Swapping side chains on a nanobody against a UPF0235 protein

A glutamate, carrying its negative charge on a short loop between helical stretches, marks a site on UPF0235 protein A4E68_00858 from Thermodesulfobacteriota. This protein is our target, and the binder is a 124-residue nanobody. All structures here are computed, and all effects on binding are estimates that no experiment has tested.

Target sequence: MPTLTVRETDRGVAFQIRVLPRSSRCELAGLHGDALKIRITAPPVEGRANEECIRFLSSLLNVKKSDVAIAAGQKSKNKRVTVAGLTPGDILRAIPENFHDGE

Starting nanobody: QVQLQESGGGLVQAGGSLRLSCAASGRTSIINVMGWFRQAPGKEREFVATVAIRSNIMVYADFVKGRFTLSRDNAKNMVYLQMNSLKPEDTAVYYCGARPSKPGSRGASGFDYWGQGTQVTVSS

A model of the two together, with the target as the first chain:
């Protein structure tokens, strides 16, 4: 069963994302393994994909872009994200209860 | 309306492992979040790990640092806590908690249902 693991950190929270580039829309796409799957429109070029992920996550979580960082995996579809100033409960509230891992 | 029963506690040496289990019964359809808290003597009960039942999002406290893993059985009424690399400071009574199904209706302190607790003792 796919899951999303959210870890509390000193400054906020950390979790994994799996990026699906070159999609028609920027959107949540369920879970993949232990990661939040995200579609982005950008091609898989490091700077553009990461910028779009940060923009999407900051909007989804209602924080400043500067609060969102790609802590690892800048060149990978599998990225570790940190978000300053949030609790794990804020993540639970921001993500729909009924979305599913899948197509 | 919901009953929670913990099991799996015990005495282990530092570096050892234990697996805690929590069975929920009664009106379990109202449960939105289940998970584990712990309380050491003289300290406040502290968050360890929880799972949001419908979304399957699992949340861990900072001190866990990957040593504990929360999991669920196919029956959504069971949660487990696999505790590895145990340290003396993990010594506490571990409580299973459950939060009702109303999303966003509770603050950070807000679990309504609790088990009786299971003792975990880690010797040095």
């Amino acid at each position: 069963m796919p899951t999303l693991t959210v870890r509390e950190t000193d400054r906020g929270v950390a979790f994994q994302i799996r990026v699906l580039p070159r999609s028609s829309r920027c959107e949540l796409a369920g879970l993949h393994g232990d990661a939040l799957k995200i579609r982005i429109t950008a091609p898989p070029v490091e700077g553009r994909a990461n910028e779009e992920c940060i923009r999407f996550l900051s909007s989804l979580l209602n924080v400043k872009k500067s609060d969102v960082a790609i802590a690892a995996g800048q060149k990978s579809k599998n990225k570790r994200v940190t978000v300053a100033g949030l609790t794990p409960g804020d993540i639970l509230r921001a993500i729909p209860e009924n979305f599913h891992d899948g197509e | 309306q919901v009953q929670l029963q913990e099991s799996g506690g015990g005495l282990v040496q530092a570096g050892g492992s234990l697996r805690l289990s929590c069975a929920a019964s009664g009106r379990t359809s109202i449960i939105n979040v289940m998970g584990w808290f712990r309380q050491a003597p003289g300290k406040e009960r502290e968050f360890v790990a929880t799972v949001a039942i419908r979304s399957n999002i699992m949340v861990y406290a900072d001190f866990v640092k990957g040593r504990f893993t929360l999991s669920r059985d196919n029956a959504k009424n069971m949660v487990y806590l696999q505790m590895n690399s145990l340290k003396p400071e993990d010594t506490a009574v571990y409580y299973c908690g459950a939060r009702p199904s109303k999303p966003g209706s509770r603050g950070a302190s807000g679990f309504d249902y609790w088990g009786q607790g299971t003792q975990v003792t880690v010797s040095s």

Residues are numbered sequentially along each chain, not by an antibody scheme. Each round swaps binder residues in the running best, the most favorable design so far.

Round 1 changes Ser55 to Met and Val59 to Phe in CDR2, and Lys102 to Arg in CDR3. The starting nanobody has no reliable placement, so the old residues have no contacts to read. The swaps make for a far better predicted binder and are carried forward. Phe59 nestles against the target's hydrophobic Val6, Pro88, Ile91 and Leu92. Met55 and Arg102 lie against target Glu97, with which Arg102 forms a salt bridge. Burying a ring and pairing charges plausibly both help, though their shares cannot be separated.

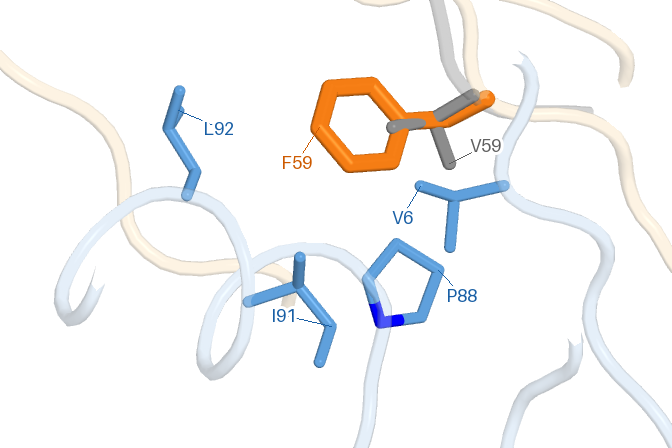
Val59 to Phe, with the old side chain gray, the new one orange, and target Val6, Pro88, Ile91 and Leu92 blue. Only one of the repeated predictions is pictured each time, with dashes for its possible hydrogen bonds; the text follows the consensus of the predictions, so the two can differ.

Round 2 changes Ala52 to Gly and Gly104 to Phe. Ala52 grazes target Leu92, while Gly104 has no lasting partner. Relative to the running best, the pair greatly weakens the predicted association. The nanobody no longer settles in a definite position. Glycine may loosen CDR2, or the ring may suit CDR3 poorly, but the sparse contacts do not explain the loss.

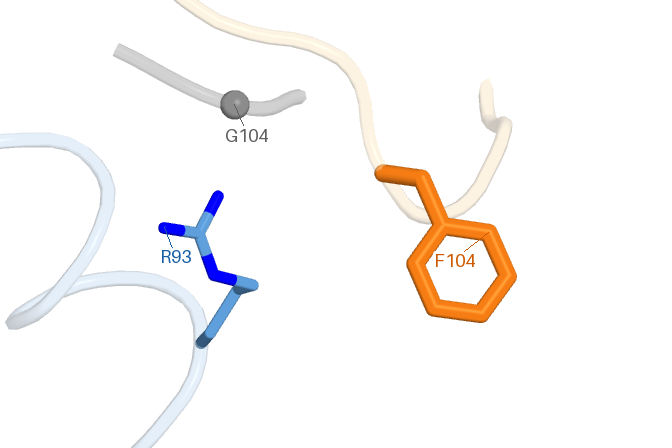
Gly104 to Phe near target Arg93, with the variant laid onto the earlier design's pose.

Round 3 changes Asn56 to Ala, Ile57 to Val and Gly104 to Phe. Asn56 touches target Met1 and Thr3 and hydrogen-bonds to Pro2, Thr3 and Leu4. Ile57 rests on target Leu4 and Ile95, and Gly104 is free. Carrying these swaps, the binder is expected to attach far less firmly. No dependable complex emerges. Alanine cannot make asparagine's side-chain hydrogen bonds, which is one possible cause.

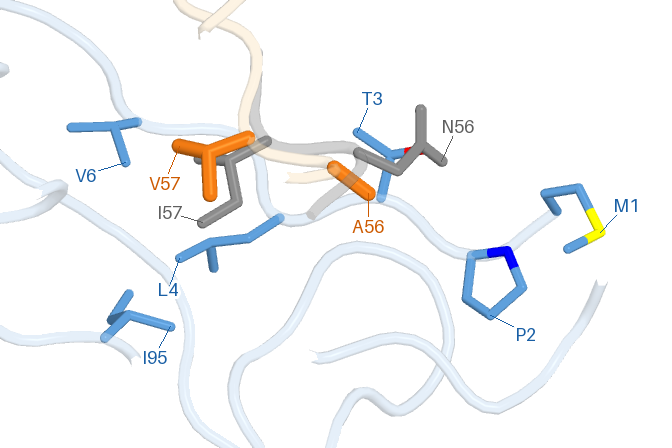
Asn56 to Ala and Ile57 to Val, with target Met1, Pro2, Thr3, Leu4, Val6 and Ile95.

Round 4 changes Ile57 to Leu, Gly104 to Ser and Ser105 to Gly. Ile57 meets target Leu4 and Ile95, Gly104 has no steady contact, and Ser105 brushes target Arg93. In the model, this yields a much looser binder. Its placement becomes uncertain. Leucine branches differently from isoleucine and may fit less well, while moving a glycine could reshape CDR3.

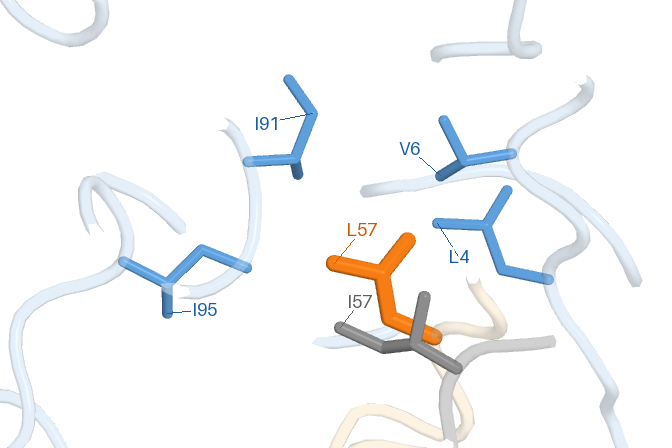
Ile57 to Leu among target Leu4, Val6, Ile91 and Ile95.

Round 5 changes Asn32 to Gln, Ile57 to His and Pro103 to Ile. Asn32, in CDR1, just reaches target Glu97, Ile57 sits on target Leu4 and Ile95, and Pro103 has no regular partner. The set makes for a far worse predicted binder. No clear binding position remains, perhaps because polar histidine suits those oily neighbors poorly, or because CDR3 loses proline's stiffness.

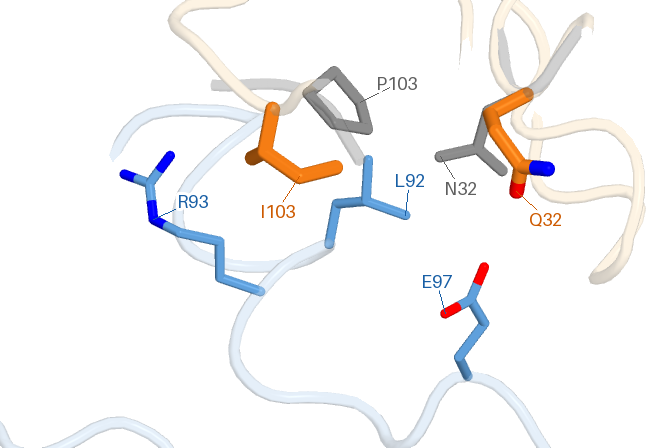
Pro103 to Ile and Asn32 to Gln, overlaid on the earlier design's pose, with target Leu92, Arg93 and Glu97.

Round 6 changes Met55 to Leu, Ile57 to Leu and Phe59 to Tyr. The old residues touch, respectively, target Glu97, Leu4 with Ile95, and the patch around Val6. The computed association weakens sharply, and the new side chains cannot be placed reliably. Each swap is conservative, yet tyrosine could bring a hydroxyl into nonpolar surroundings, and both leucines change the shape presented to the target.

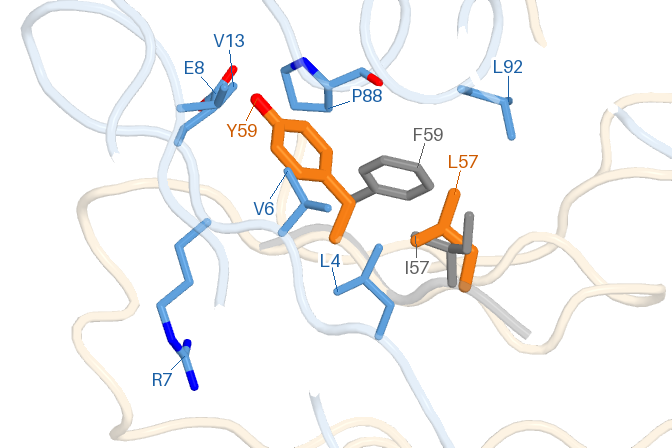
Phe59 to Tyr and Ile57 to Leu, overlaid on the earlier design's pose, with target residues including Leu4, Val6, Pro88 and Leu92.

Round 7 changes Met58 to Asn, Phe59 to Pro and Arg102 to Thr. Met58 touches target Thr3 and pairs its backbone with target Leu4 and Val6. Phe59 covers the hydrophobic patch, and Arg102 bridges to target Glu97. The binder is predicted to attach much less firmly. It finds no convincing position. Proline probably distorts the paired backbone, and both the ring and the positive charge are gone.

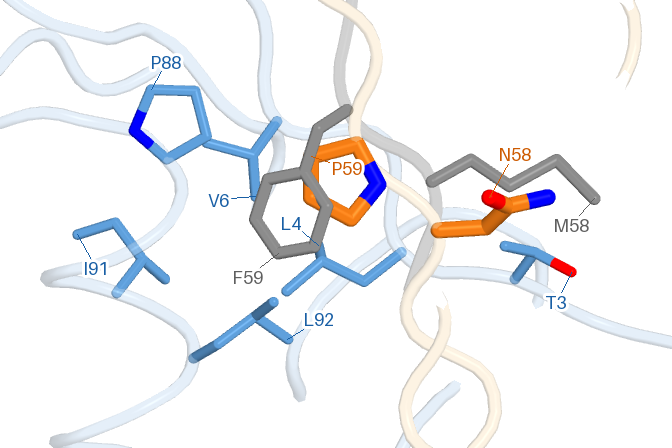
Phe59 to Pro and Met58 to Asn, with target Thr3, Leu4, Val6, Pro88, Ile91 and Leu92.

Round 8 changes Asn56 to Arg, Ile57 to Ser and Ser105 to Asp. Asn56 bonds to the target's N-terminal segment, Ile57 contacts target Leu4 and Ile95, and Ser105 skims target Arg93. These swaps yield a far looser modeled binder. Its orientation is unresolved. Arginine is likely too long to reproduce asparagine's bonds, and serine offers little hydrophobic surface.

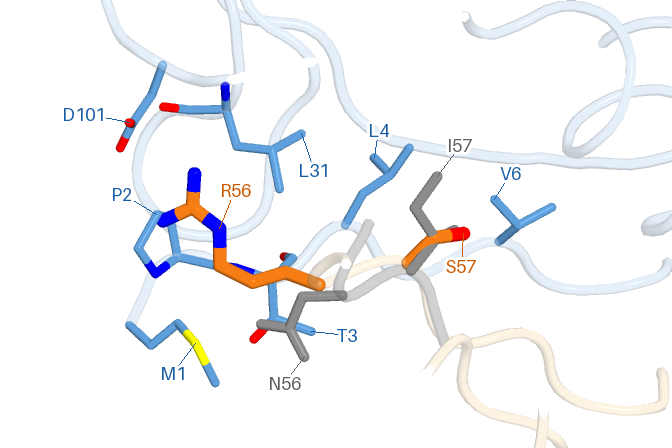
Asn56 to Arg and Ile57 to Ser, overlaid on the earlier design's pose, with target residues including Met1, Pro2, Thr3 and Leu4.

Round 9 changes Met58 to Leu and Phe59 to Val. Met58 lies along the target's first strand, and Phe59 touches target Val6, Pro88, Ile91 and Leu92. The pair makes for a much worse binder in the prediction. Like the starting design, which also has Val59, it lacks a trustworthy placement. Valine may be too small to span the patch, although Leu58 could share the blame.

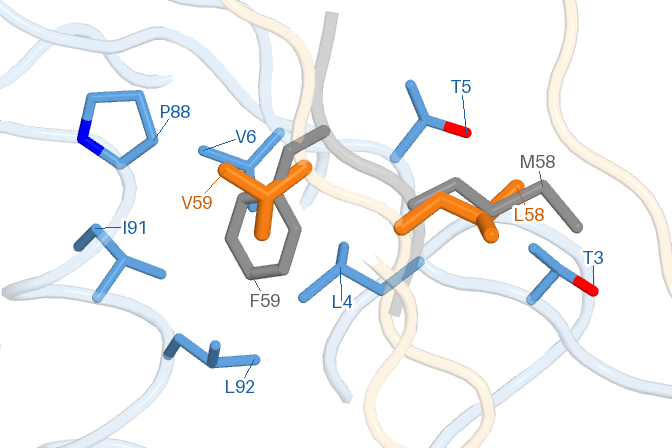
Met58 to Leu and Phe59 to Val, with target Thr3 through Val6, Pro88, Ile91 and Leu92.

Round 10 changes Arg54 to Glu, Phe59 to Met and Gly104 to Thr. Arg54 forms a salt bridge with target Glu97, Phe59 occupies the hydrophobic patch, and Gly104 is unengaged. Relative to the running best, the predicted association is greatly weakened. No well-defined complex results. Glu54 may repel target Glu97, and flexible methionine may be a poor substitute for a flat ring.

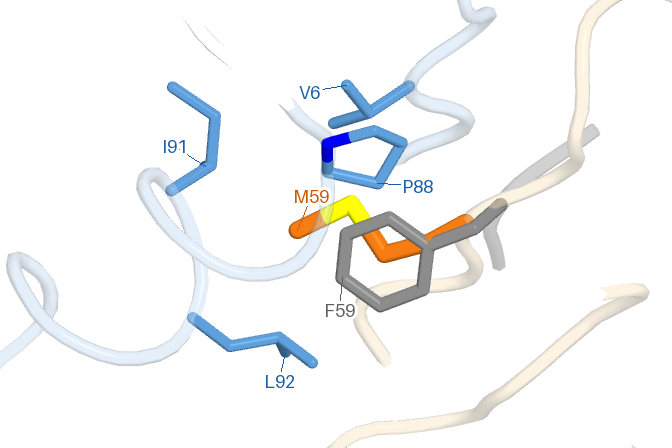
Phe59 to Met beside target Val6, Pro88, Ile91 and Leu92.

Round 11 changes Arg54 to Ser, Ser105 to Thr and Arg106 to Met. Arg54 pairs with target Glu97, Ser105 lightly meets target Arg93, and Arg106 has no stable contact. Carrying these swaps, the binder is expected to attach far more firmly, and it becomes the running best. Ser54 hydrogen-bonds to target Glu97, so a salt bridge from this position appears dispensable. Thr105 has no steady partner, but Met106 lies against target Pro88, Gly89 and Leu92. This wider hydrophobic coverage of the helix is a likely contributor, though it is not tested alone.

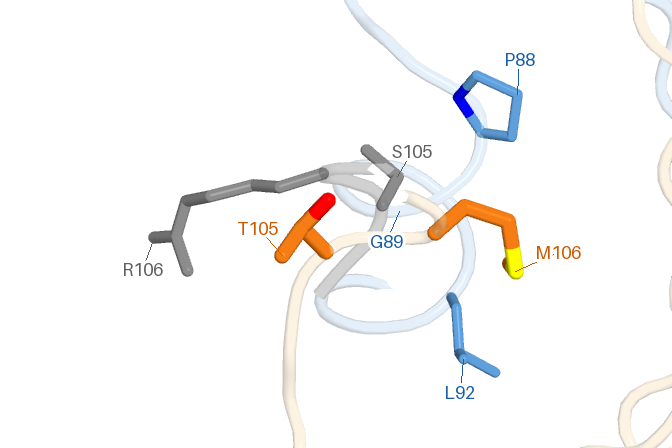
Arg106 to Met and Ser105 to Thr, with the old binder laid onto the new pose beside target Pro88, Gly89 and Leu92.

Round 12 changes Asn32 to Arg and Ile57 to Val. Asn32 grazes target Glu97, and Ile57 touches target Leu4 and Ile95. The pair yields a predicted binder roughly equivalent to the running best and is not kept. Arg32 forms a salt bridge with target Glu97, while Val57 retains only target Leu4. Binder Ala52 now presses on target Leu92, and binder Met55 trades that residue for target Leu31. The gains and losses may simply cancel.

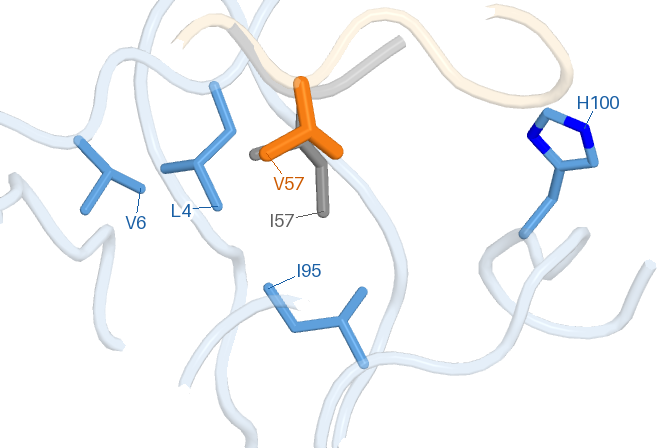
Ile57 to Val with target Leu4, Val6, Ile95 and His100.

Round 13 changes Asn32 to Ser, Asn56 to Val and Phe59 to Leu. Asn32 brushes target Glu97, Asn56 bonds to target Pro2, Thr3 and Leu4, and Phe59 sits on its patch. Together they make for a far worse computed binder. Its position is no longer secure, plausibly because valine has no polar side chain and leucine covers less surface than phenylalanine.

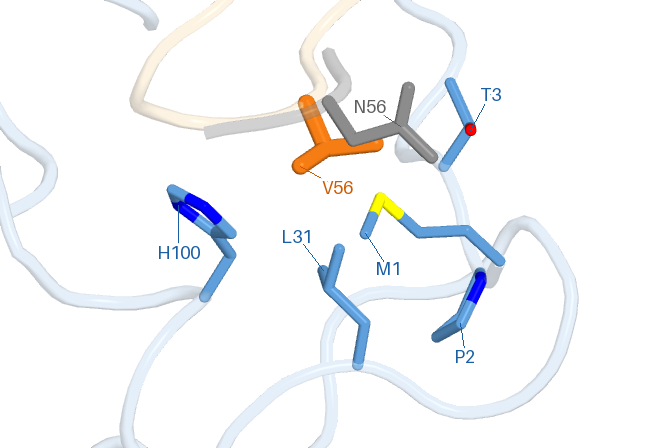
Asn56 to Val with target Met1, Pro2, Thr3, Leu31 and His100.

Round 14 changes Arg99 to Gly and Gly104 to Lys. Binder Arg99 makes glancing contact with target Leu92, as Gly104 now does with target Gly89 and Arg93. The swaps strengthen the predicted association and are both carried forward. Gly99 has no lasting contact, and Lys104 hydrogen-bonds through its backbone to target Arg93. Binder Arg102 gains a bond to that residue's backbone and recovers its salt bridge with target Glu97, while binder Pro103 settles on target Leu92. This suggests a better-seated CDR3 more than any direct effect of lysine's charge.

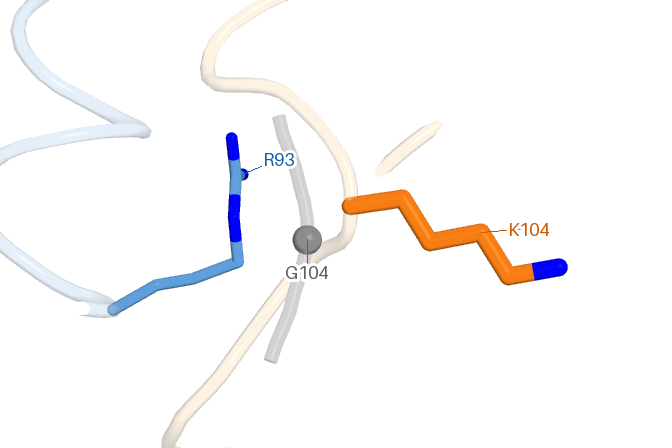
Gly104 to Lys beside target Arg93.

Round 15 changes Met55 to Ile, Ser101 to Lys and Arg102 to Met. Met55 touches target Leu92, Ile95, Glu97 and Phe99. Ser101 and Arg102 both engage target Glu97, and Arg102 also bonds to the target backbone at Arg93 and Ile95. The binder is predicted to attach far less firmly. Ile55 loses target Ile95, Lys101 finds no partner, and Met102 meets only target Leu92. Binder Phe47, Pro103 and Lys104 lose contacts too. Dismantling the polar network around the glutamate probably unseats the loop.

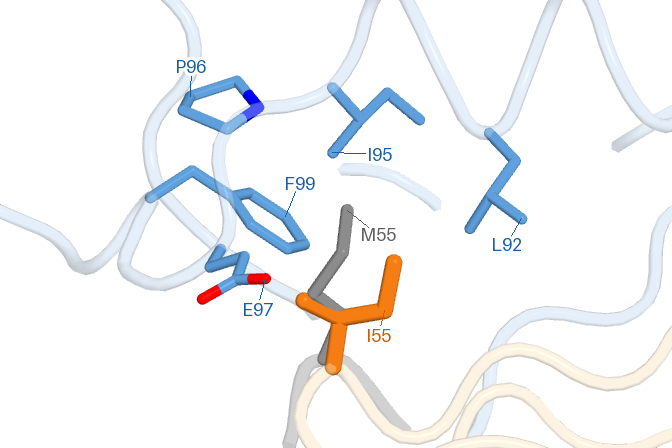
Met55 to Ile with target Leu92, Ile95, Pro96, Glu97 and Phe99.

Round 16 changes Asn56 to Leu, Arg102 to Lys and Pro103 to Ile. Asn56 bonds to target Pro2, Thr3 and Leu4, Arg102 holds target Arg93, Ile95 and Glu97, and Pro103 contacts target Leu92 and Arg93. This yields a looser modeled binder. Leu56 touches target Met1 but hydrogen-bonds only to Leu4, through its backbone. Ile103 retains just target Leu92. Lys102 has no steady contact, hinting that charge alone cannot replace arginine's reach and hydrogen bonding.

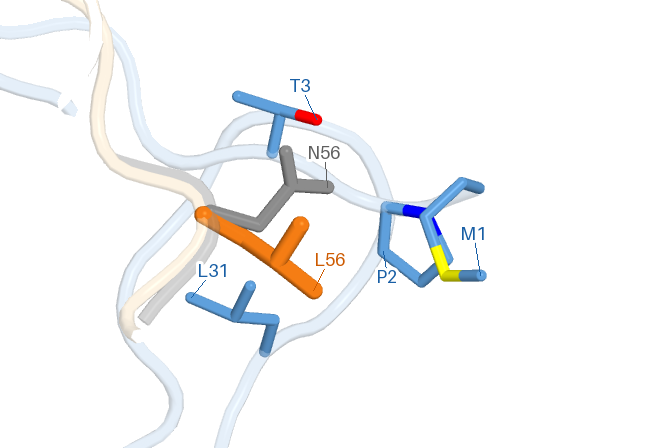
Asn56 to Leu with target Met1, Pro2, Thr3 and Leu31.

Round 17 changes Asn56 to Val, Met58 to Gly and Ser101 to Asn. Asn56 and Met58 pair with the target's first strand, and Ser101 hydrogen-bonds to target Glu97. The swaps make for a far worse predicted binder. No reliable arrangement survives. Valine removes side-chain hydrogen bonds, and glycine may leave the pairing segment too flexible.

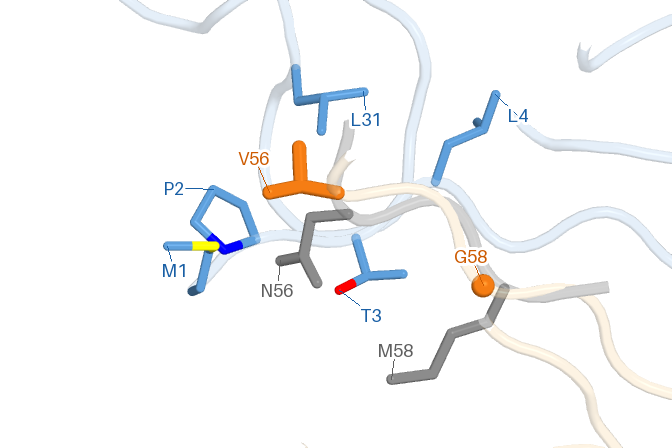
Asn56 to Val and Met58 to Gly, with target Met1, Pro2, Thr3, Leu4 and Leu31.

The best design overall comes from round 14 and is predicted to bind far better than the start, with a confidently modeled interface. It carries Arg54 to Ser, Ser55 to Met, Val59 to Phe, Arg99 to Gly, Lys102 to Arg, Gly104 to Lys, Ser105 to Thr and Arg106 to Met.

Final nanobody: QVQLQESGGGLVQAGGSLRLSCAASGRTSIINVMGWFRQAPGKEREFVATVAISMNIMFYADFVKGRFTLSRDNAKNMVYLQMNSLKPEDTAVYYCGAGPSRPKTMGASGFDYWGQGTQVTVSS

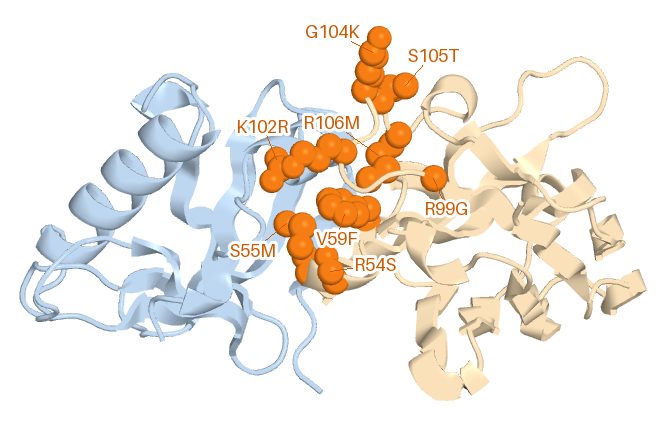
The final complex, with the target pale blue, the binder pale orange, and side chains that differ from the start as orange spheres.

The predictions favor a binder that extends the target's first strand, pairing the backbones of binder Asn56, Met58 and Tyr60 with target Leu4, Val6 and Glu8, with a short polar side chain at 56. They favor hydrophobic cover for that strand and the neighboring helix, supplied by a phenyl ring at binder position 59, isoleucine or perhaps valine at 57, methionines at 55 and 106, and Phe47 and Pro103. For target Glu97, they favor binder Arg102 supported by the small hydroxyl of Ser101.

Because the swaps come in groups, each single preference is an inference. With that caution, the predictions argue against replacing binder Asn56, Phe59 or Arg102, making position 57 polar, putting glycine or proline in the pairing strand, or pointing an acidic side chain at the target's Glu97.